The target was a bacterial DUF302 domain-containing protein, possibly one domain of a longer chain.

Target sequence: MSYHFTVTLTCPFDEALEKATAALKAKGLGVLTTINVQNAMKEKLGEDINPYMILGACSPSHAFKAIQAEDKIGVMLPCNVLVQQKDDGKIEISIVDPVASMSAIHNDALGEVALEVQSLLKGVARDLEASA

Starting nanobody, numbered sequentially along the chain: QVQLVESGGGLVQPGGSLRLSCVDSRSIDNIIYDNWYRQAPGKERELVAALVNGRYPVYADSVKGRFTISRDNAKNTVYLQMRDLKPEDTAVYYCNLEQEGSWFDSPWGQGTQVTVSS

Modelled complex:
Amino acid sequence: MSYHFTVTLTCPFDEALEKATAALKAKGLGVLTTINVQNAMKEKLGEDINPYMILGACSPSHAFKAIQAEDKIGVMLPCNVLVQQKDDGKIEISIVDPVASMSAIHNDALGEVALEVQSLLKGVARDLEASA
Amino acid sequence: QVQLVESGGGLVQPGGSLRLSCVDSRSIDNIIYDNWYRQAPGKERELVAALVNGRYPVYADSVKGRFTISRDNAKNTVYLQMRDLKPEDTAVYYCNLEQEGSWFDSPWGQGTQVTVSS
């Protein structure tokens, strides 16, 4: 099945990036880190790609529950959100589905945490669609 | 060490206005969020407003249209302009900052009391 939820916006890339960052904060999933992949491809390989930003977002309370259930869960954290500009100029925001991403981990105790985080992330997608 | 100082609270009547200020004693660049939270007696601290990268505001539904967050970089100060205040806005208001690389490791100020008396 799909491992992400995707929302399309028509605003400029920088505005979409700020909207995604704000929508995550509103659901308690604050952005901790950013990776500018466009810059990295240019600098390391000399390759040009469209704007492509990875946001690492985290809810501390859910991260704590997840760590208690699976001490190595940090290899799957934080929740990644991708903001990318498509060739037609539209912006796609793709949000990880934690139920799908954690399905390879054979630990039933993670299921409840994954469902709670999935619900929050679906709320982020709904809020972003409403702001389009 | 970062020290945040909130001010501007007070006693107001319903429908009144206040402007809260939050002064950060350090000059900081990598801030992702400037936040205002509030805590009413017996309740959990809740996000009221955040300003993303000093530019893009987000508001709790309960204050949308009534409160405005802004930042003055020259004064290193974050503002919360509150209008049309209601008794349910009564709380201690706190600011904090979130920098890249912090797991909500944000310094808390002492807070400023806002009381809306009906």

All structures and outcomes described here were predicted by computation rather than measured.

## Step 1: Glu100Asp and Ser102Thr

With Glu100Asp and Ser102Thr in CDR3, the binder was predicted to be a stronger hit than the starting design, and it became the reference. Glu100 had hydrogen-bonded to the backbone of Thr34 on a target strand. The shorter Asp100 kept that bond and added packing and hydrogen bonds with target Thr33 and Thr34. Position 102 only grazed target Leu32 before and after, so the aspartate seemed the likelier contributor, although it was not tested alone.

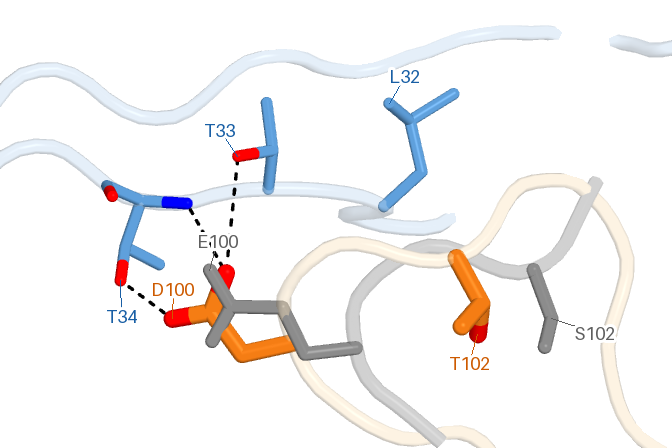
Glu100Asp and Ser102Thr near target Leu32, Thr33 and Thr34, with old side chains gray, new ones orange and target residues blue. Here and below, any dashes link polar atoms that lie close in one sampled model; the description keeps to bonds found in a majority of the models.

## Step 2: Val58Phe

In silico, the affinity of the CDR2 variant Val58Phe fell far below that of the reference. Val58 had rested against Ala22 and Ala26 on a target helix, whereas the phenylalanine touched only Ala26. Binder Ala50 also lost contact with target Lys25. The ring was probably too bulky to sit closely against these small side chains.

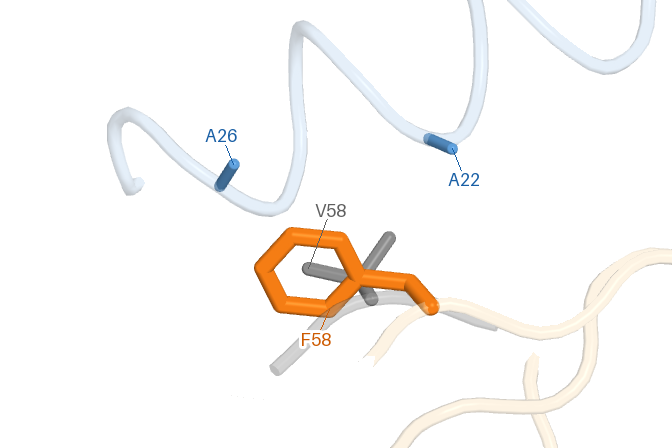
Val58Phe beside target Ala22 and Ala26.

## Step 3: Ile32Ala

The CDR1 variant Ile32Ala was predicted to be a much weaker binder than the reference. Ile32 had packed against target Val31, and with alanine the binder could not be placed reliably. A lone methyl group presumably could not maintain this hydrophobic contact, though the isoleucine may also have supported the loop's shape.

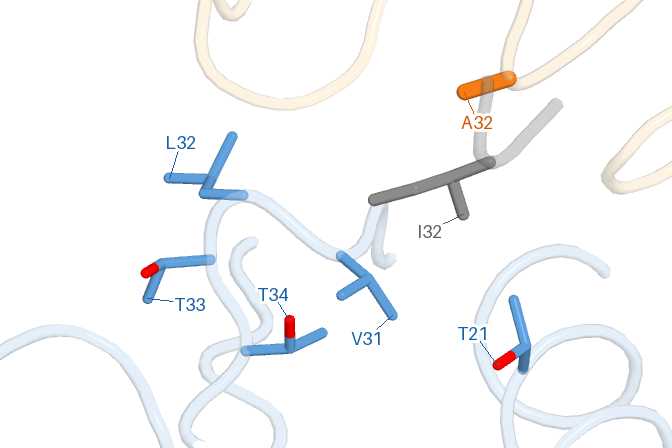
Ile32Ala with target Thr21 and Val31 to Thr34.

## Step 4: Val52His and Glu98Asp

Under Val52His in CDR2 and Glu98Asp in CDR3, the modelled interface became far weaker, and no dependable binding arrangement emerged. Val52 had packed against target Glu18, Thr21 and Ala22, while Glu98 had formed a salt bridge with target Lys25. Histidine might have crowded the helix, or aspartate might have fallen short of the lysine. The paired edits left the cause unresolved.

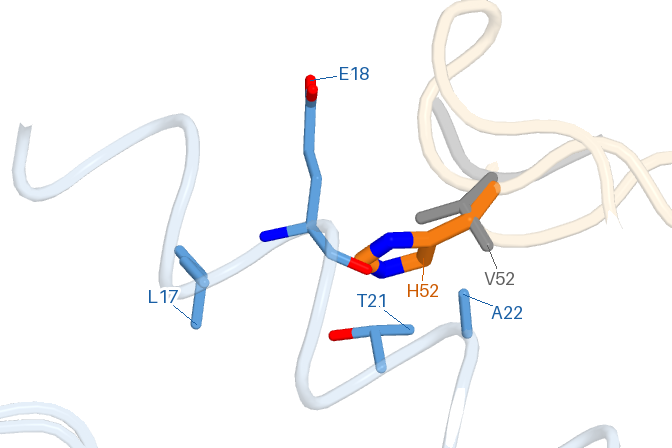
Val52His, laid onto the earlier design's pose, near target Leu17, Glu18, Thr21 and Ala22.

## Step 5: Asn53Tyr and Gln99Ala

Carrying Asn53Tyr in CDR2 and Gln99Ala in CDR3, the binder was computed to be a stronger hit, and it replaced the reference. Asn53 had only brushed target Glu18. Tyr53 lay against target Leu17, Glu18 and Thr21 and hydrogen-bonded to Thr21, while position 99 remained marginal to target Leu32. The tyrosine's broad ring and polar tip plausibly outweighed the packing lost at binder positions 50, 52 and 58, but neither edit was isolated.

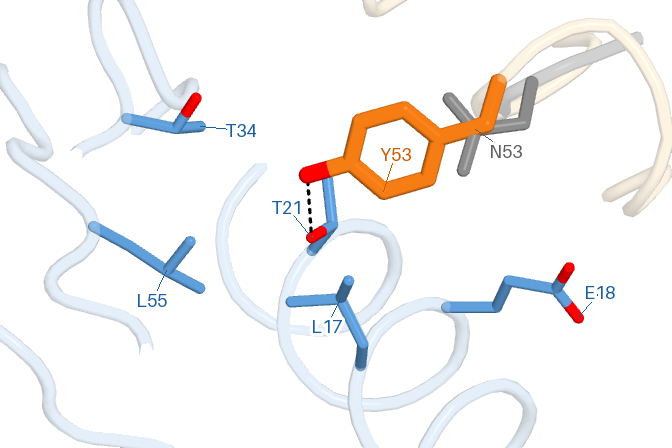
Asn53Tyr with target Leu17, Glu18, Thr21, Thr34 and Leu55.

## Step 6: Tyr56Leu

The computed affinity of the CDR2 variant Tyr56Leu was on par with the reference, so the edit was not kept. Leucine retained the tyrosine's contacts with target Glu18 and Ala22 but not Lys19. Elsewhere, gains at target Lys25 and Ala26 accompanied a loss at Leu17. An aromatic ring appeared dispensable here.

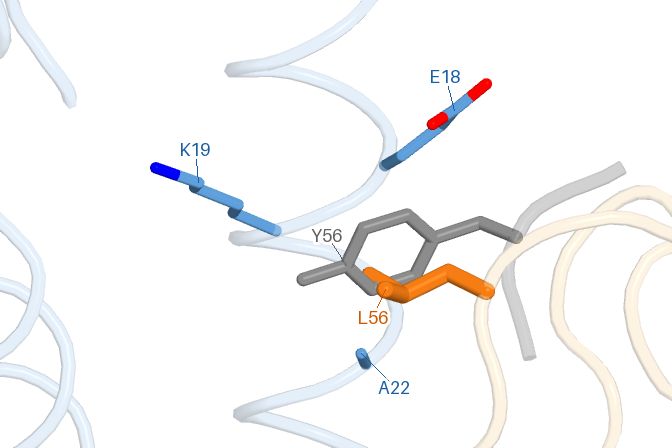
Tyr56Leu beside target Glu18, Lys19 and Ala22.

## Step 7: Tyr53Asn and Asp100Glu

The variant with Tyr53Asn and Asp100Glu was expected to bind more weakly than the reference. Asparagine gave up the tyrosine's packing and hydrogen bond on the target helix. Glutamate still hydrogen-bonded to target Thr34, but no longer packed against it or bonded to Thr33. Either reversion could have accounted for the decline.

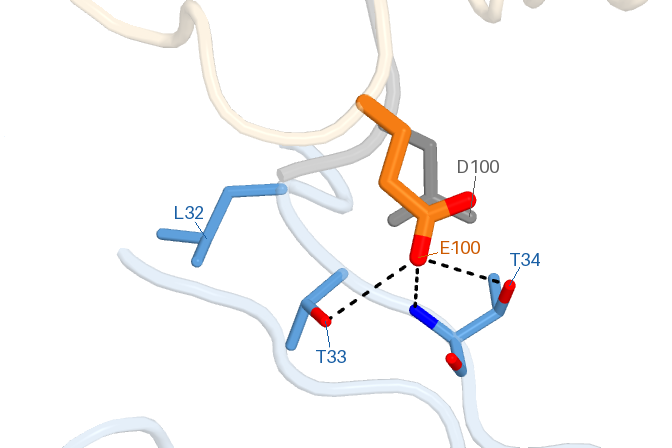
Asp100Glu near target Leu32, Thr33 and Thr34.

## Step 8: Tyr33Glu and Asp100Tyr

Under Tyr33Glu in CDR1 and Asp100Tyr, the predicted interface weakened greatly. Tyr33 had spanned helix and strand, packing on target Thr21, Lys25, Gly30 and Val31 and hydrogen-bonding to the backbone of Thr21 and Val31. Glu33 reached only Lys25, forming a salt bridge. Tyr100 packed on target Val31 and Thr34 without the aspartate's hydrogen bonds, and binder Ile32 lost Val31. The new charge pair evidently did not offset these combined losses.

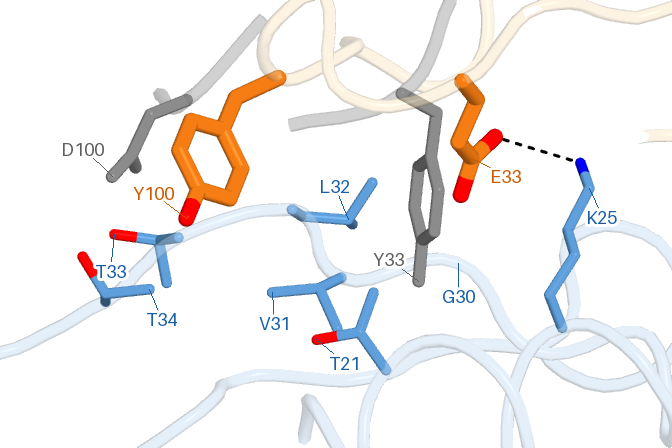
Tyr33Glu and Asp100Tyr with target Thr21, Lys25 and Gly30 to Thr34.

## Step 9: Asp100Glu and Trp103Phe

With Asp100Glu and Trp103Phe, both in CDR3, the binder was predicted to be a weaker hit than the reference. Glutamate preserved the hydrogen bonds to target Thr33 and Thr34 but lost packing on Thr34. Phenylalanine touched target Leu32 and Cys58 as tryptophan had, while binder Tyr53 slipped off target Leu17. These modest changes did not clearly explain the result.

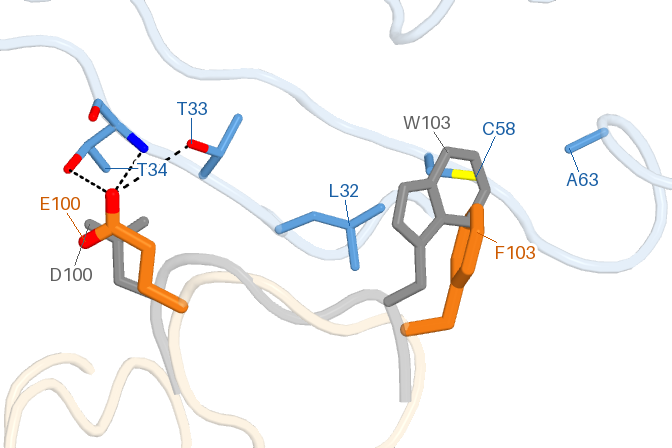
Asp100Glu and Trp103Phe with target Leu32 to Thr34, Cys58 and Ala63.

## Step 10: Tyr33Asp and Ala99Leu

In silico, affinity declined relative to the reference with Tyr33Asp and Ala99Leu. Like glutamate before it, Asp33 traded the tyrosine's broad contacts for packing and a salt bridge with target Lys25. Binder Tyr37 lost its hydrogen bond to that lysine as binder Asn35 gained one, and Tyr53 lost its bond to target Thr21. Leu99 scarcely reached target Leu32, making position 33 the likelier cause.

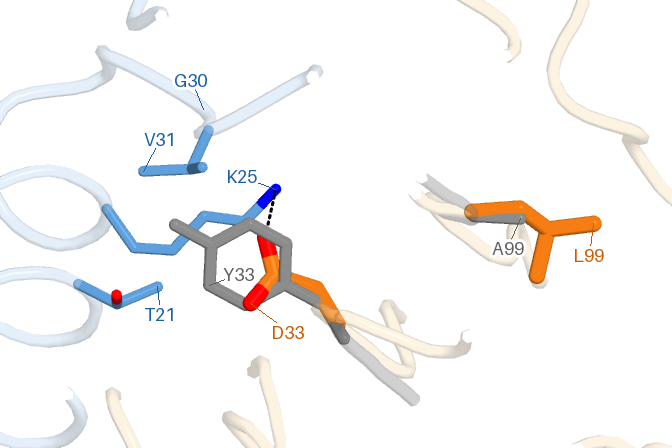
Tyr33Asp and Ala99Leu with target Thr21, Lys25, Gly30 and Val31.

## Step 11: Tyr33Arg

The Tyr33Arg variant was modelled as a far weaker binder than the reference, with no trustworthy placement on the target. This edit isolated position 33. Arginine would have brought a positive charge close to target Lys25, but since the acidic variants also fared badly, the shared problem was probably the loss of the tyrosine's packing and backbone hydrogen bonds.

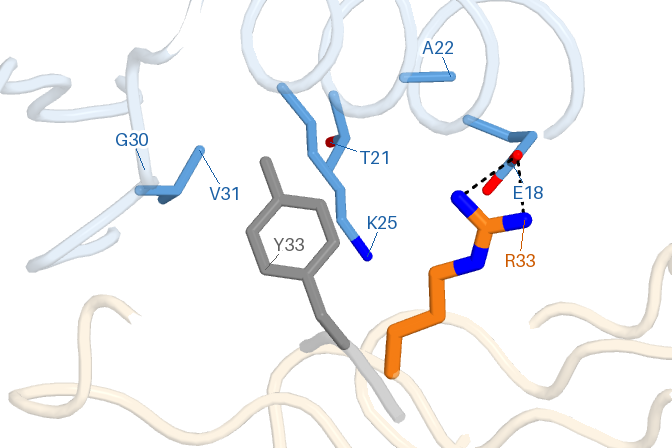
Tyr33Arg with target Glu18, Thr21, Ala22, Lys25, Gly30 and Val31.

## Step 12: Ile32Trp and Gly101Gln

Under Ile32Trp and the CDR3 edit Gly101Gln, the computed interface became much weaker, and the binder's position was uncertain. Gly101 had made a backbone-to-backbone hydrogen bond with target Leu32, which a side chain might have hindered by restricting the loop. Tryptophan might equally have overfilled the space where Ile32 had met target Val31.

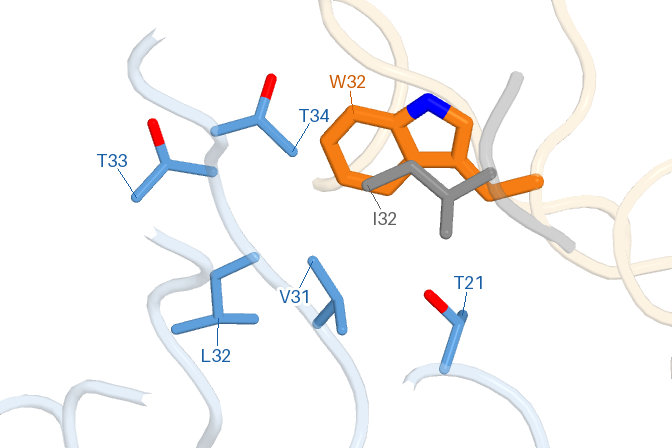
Ile32Trp with target Thr21 and Val31 to Thr34.

## Step 13: Val52Asp and Asp100Met

With Val52Asp and Asp100Met, the binder was predicted to be a far weaker hit than the reference, and no convincing complex resulted. Aspartate introduced a charge where valine had packed on target Thr21 and Ala22, near the acidic Glu18. Methionine removed the carboxylate that had engaged target Thr33 and Thr34. Either mismatch might have sufficed.

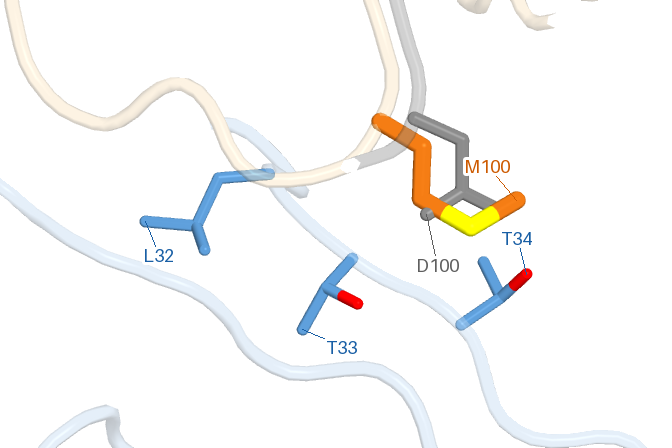
Asp100Met, laid onto the earlier design's pose, near target Leu32, Thr33 and Thr34.

## Step 14: Val52Ala

The predicted affinity of the Val52Ala variant improved over the reference, and the edit was carried forward. Alanine kept the valine's contacts with target Thr21 and Ala22. Around it, binder Ala50, Arg55 and Val58 gained packing on target Lys25, Glu18 and Ala26, respectively. The smaller side chain probably let CDR2 settle closer to the helix.

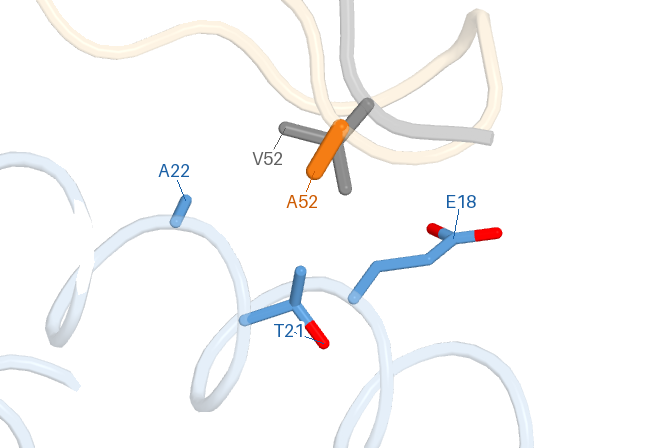
Val52Ala beside target Glu18, Thr21 and Ala22.

## Step 15: Tyr56Leu and Trp103Tyr

The variant with Tyr56Leu and Trp103Tyr was predicted to be a stronger binder, and it became the reference. This time Leu56 matched the tyrosine's packing on target Glu18, Lys19 and Ala22. Trp103 had touched target Leu32, Cys58 and Pro60, whereas Tyr103 made no consistent contact. The contacts did not explain the gain, and because Tyr56Leu had been neutral only in an earlier background, neither edit could be credited.

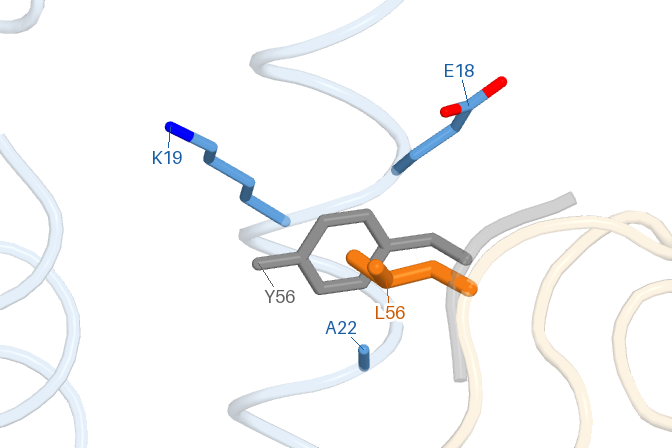
Tyr56Leu with target Glu18, Lys19 and Ala22.

## Step 16: Tyr53Asn and Leu56Tyr

Under Tyr53Asn and Leu56Tyr, the modelled interface became far weaker than that of the reference. Asn53 packed only on target Glu18, losing the tyrosine's contacts with Leu17 and Thr21. Tyr56 kept target Lys19 and Ala22 but lost Glu18. Together with steps 5 and 7, this suggested that Tyr53 mattered, although it was never changed alone.

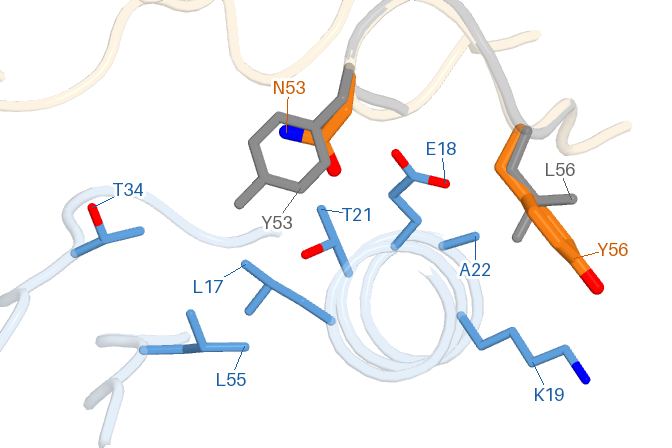
Tyr53Asn and Leu56Tyr with target Leu17, Glu18, Lys19, Thr21 and Ala22.

## What the predictions favored

The best design came from step 15 and carried Val52Ala, Asn53Tyr, Tyr56Leu, Gln99Ala, Glu100Asp, Ser102Thr and Trp103Tyr. It was predicted to bind far better than the starting nanobody, with a confidently modelled interface.

Final sequence: QVQLVESGGGLVQPGGSLRLSCVDSRSIDNIIYDNWYRQAPGKERELVAALAYGRLPVYADSVKGRFTISRDNAKNTVYLQMRDLKPEDTAVYYCNLEADGTYFDSPWGQGTQVTVSS

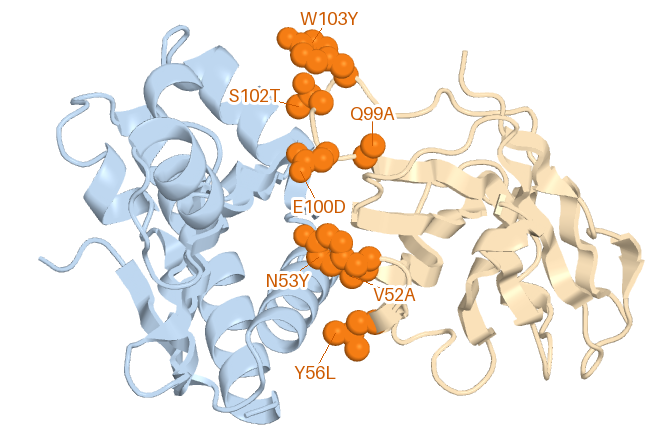
The final complex, with the target pale blue, the binder pale orange and side chains that differ from the start shown as orange spheres.

The predictions favored a binder that covered a target helix and its neighboring strand together. Binder Tyr33 bridged the two through ring packing and hydrogen bonds. Along the strand, the favored residues were the hydrophobic Ile32 against target Val31, Gly101 bonded to the backbone of target Leu32, and the short, acidic Asp100 at target Thr33 and Thr34.

Along the helix, the models favored compact nonpolar residues at binder positions 52 and 58, tyrosine at 53, and leucine or tyrosine at 56. Binder Arg55 paired with target Glu18, while target Lys25 received a salt bridge from Glu98 and hydrogen bonds from Asn35 and Tyr37. Position 103 needed no steady target contact.

The clearest things to avoid, each tested alone, were alanine at binder position 32, arginine at 33 and phenylalanine at 58. Paired edits also argued, less conclusively, against acids at 33, bulk or charge at 52, and longer side chains at 100.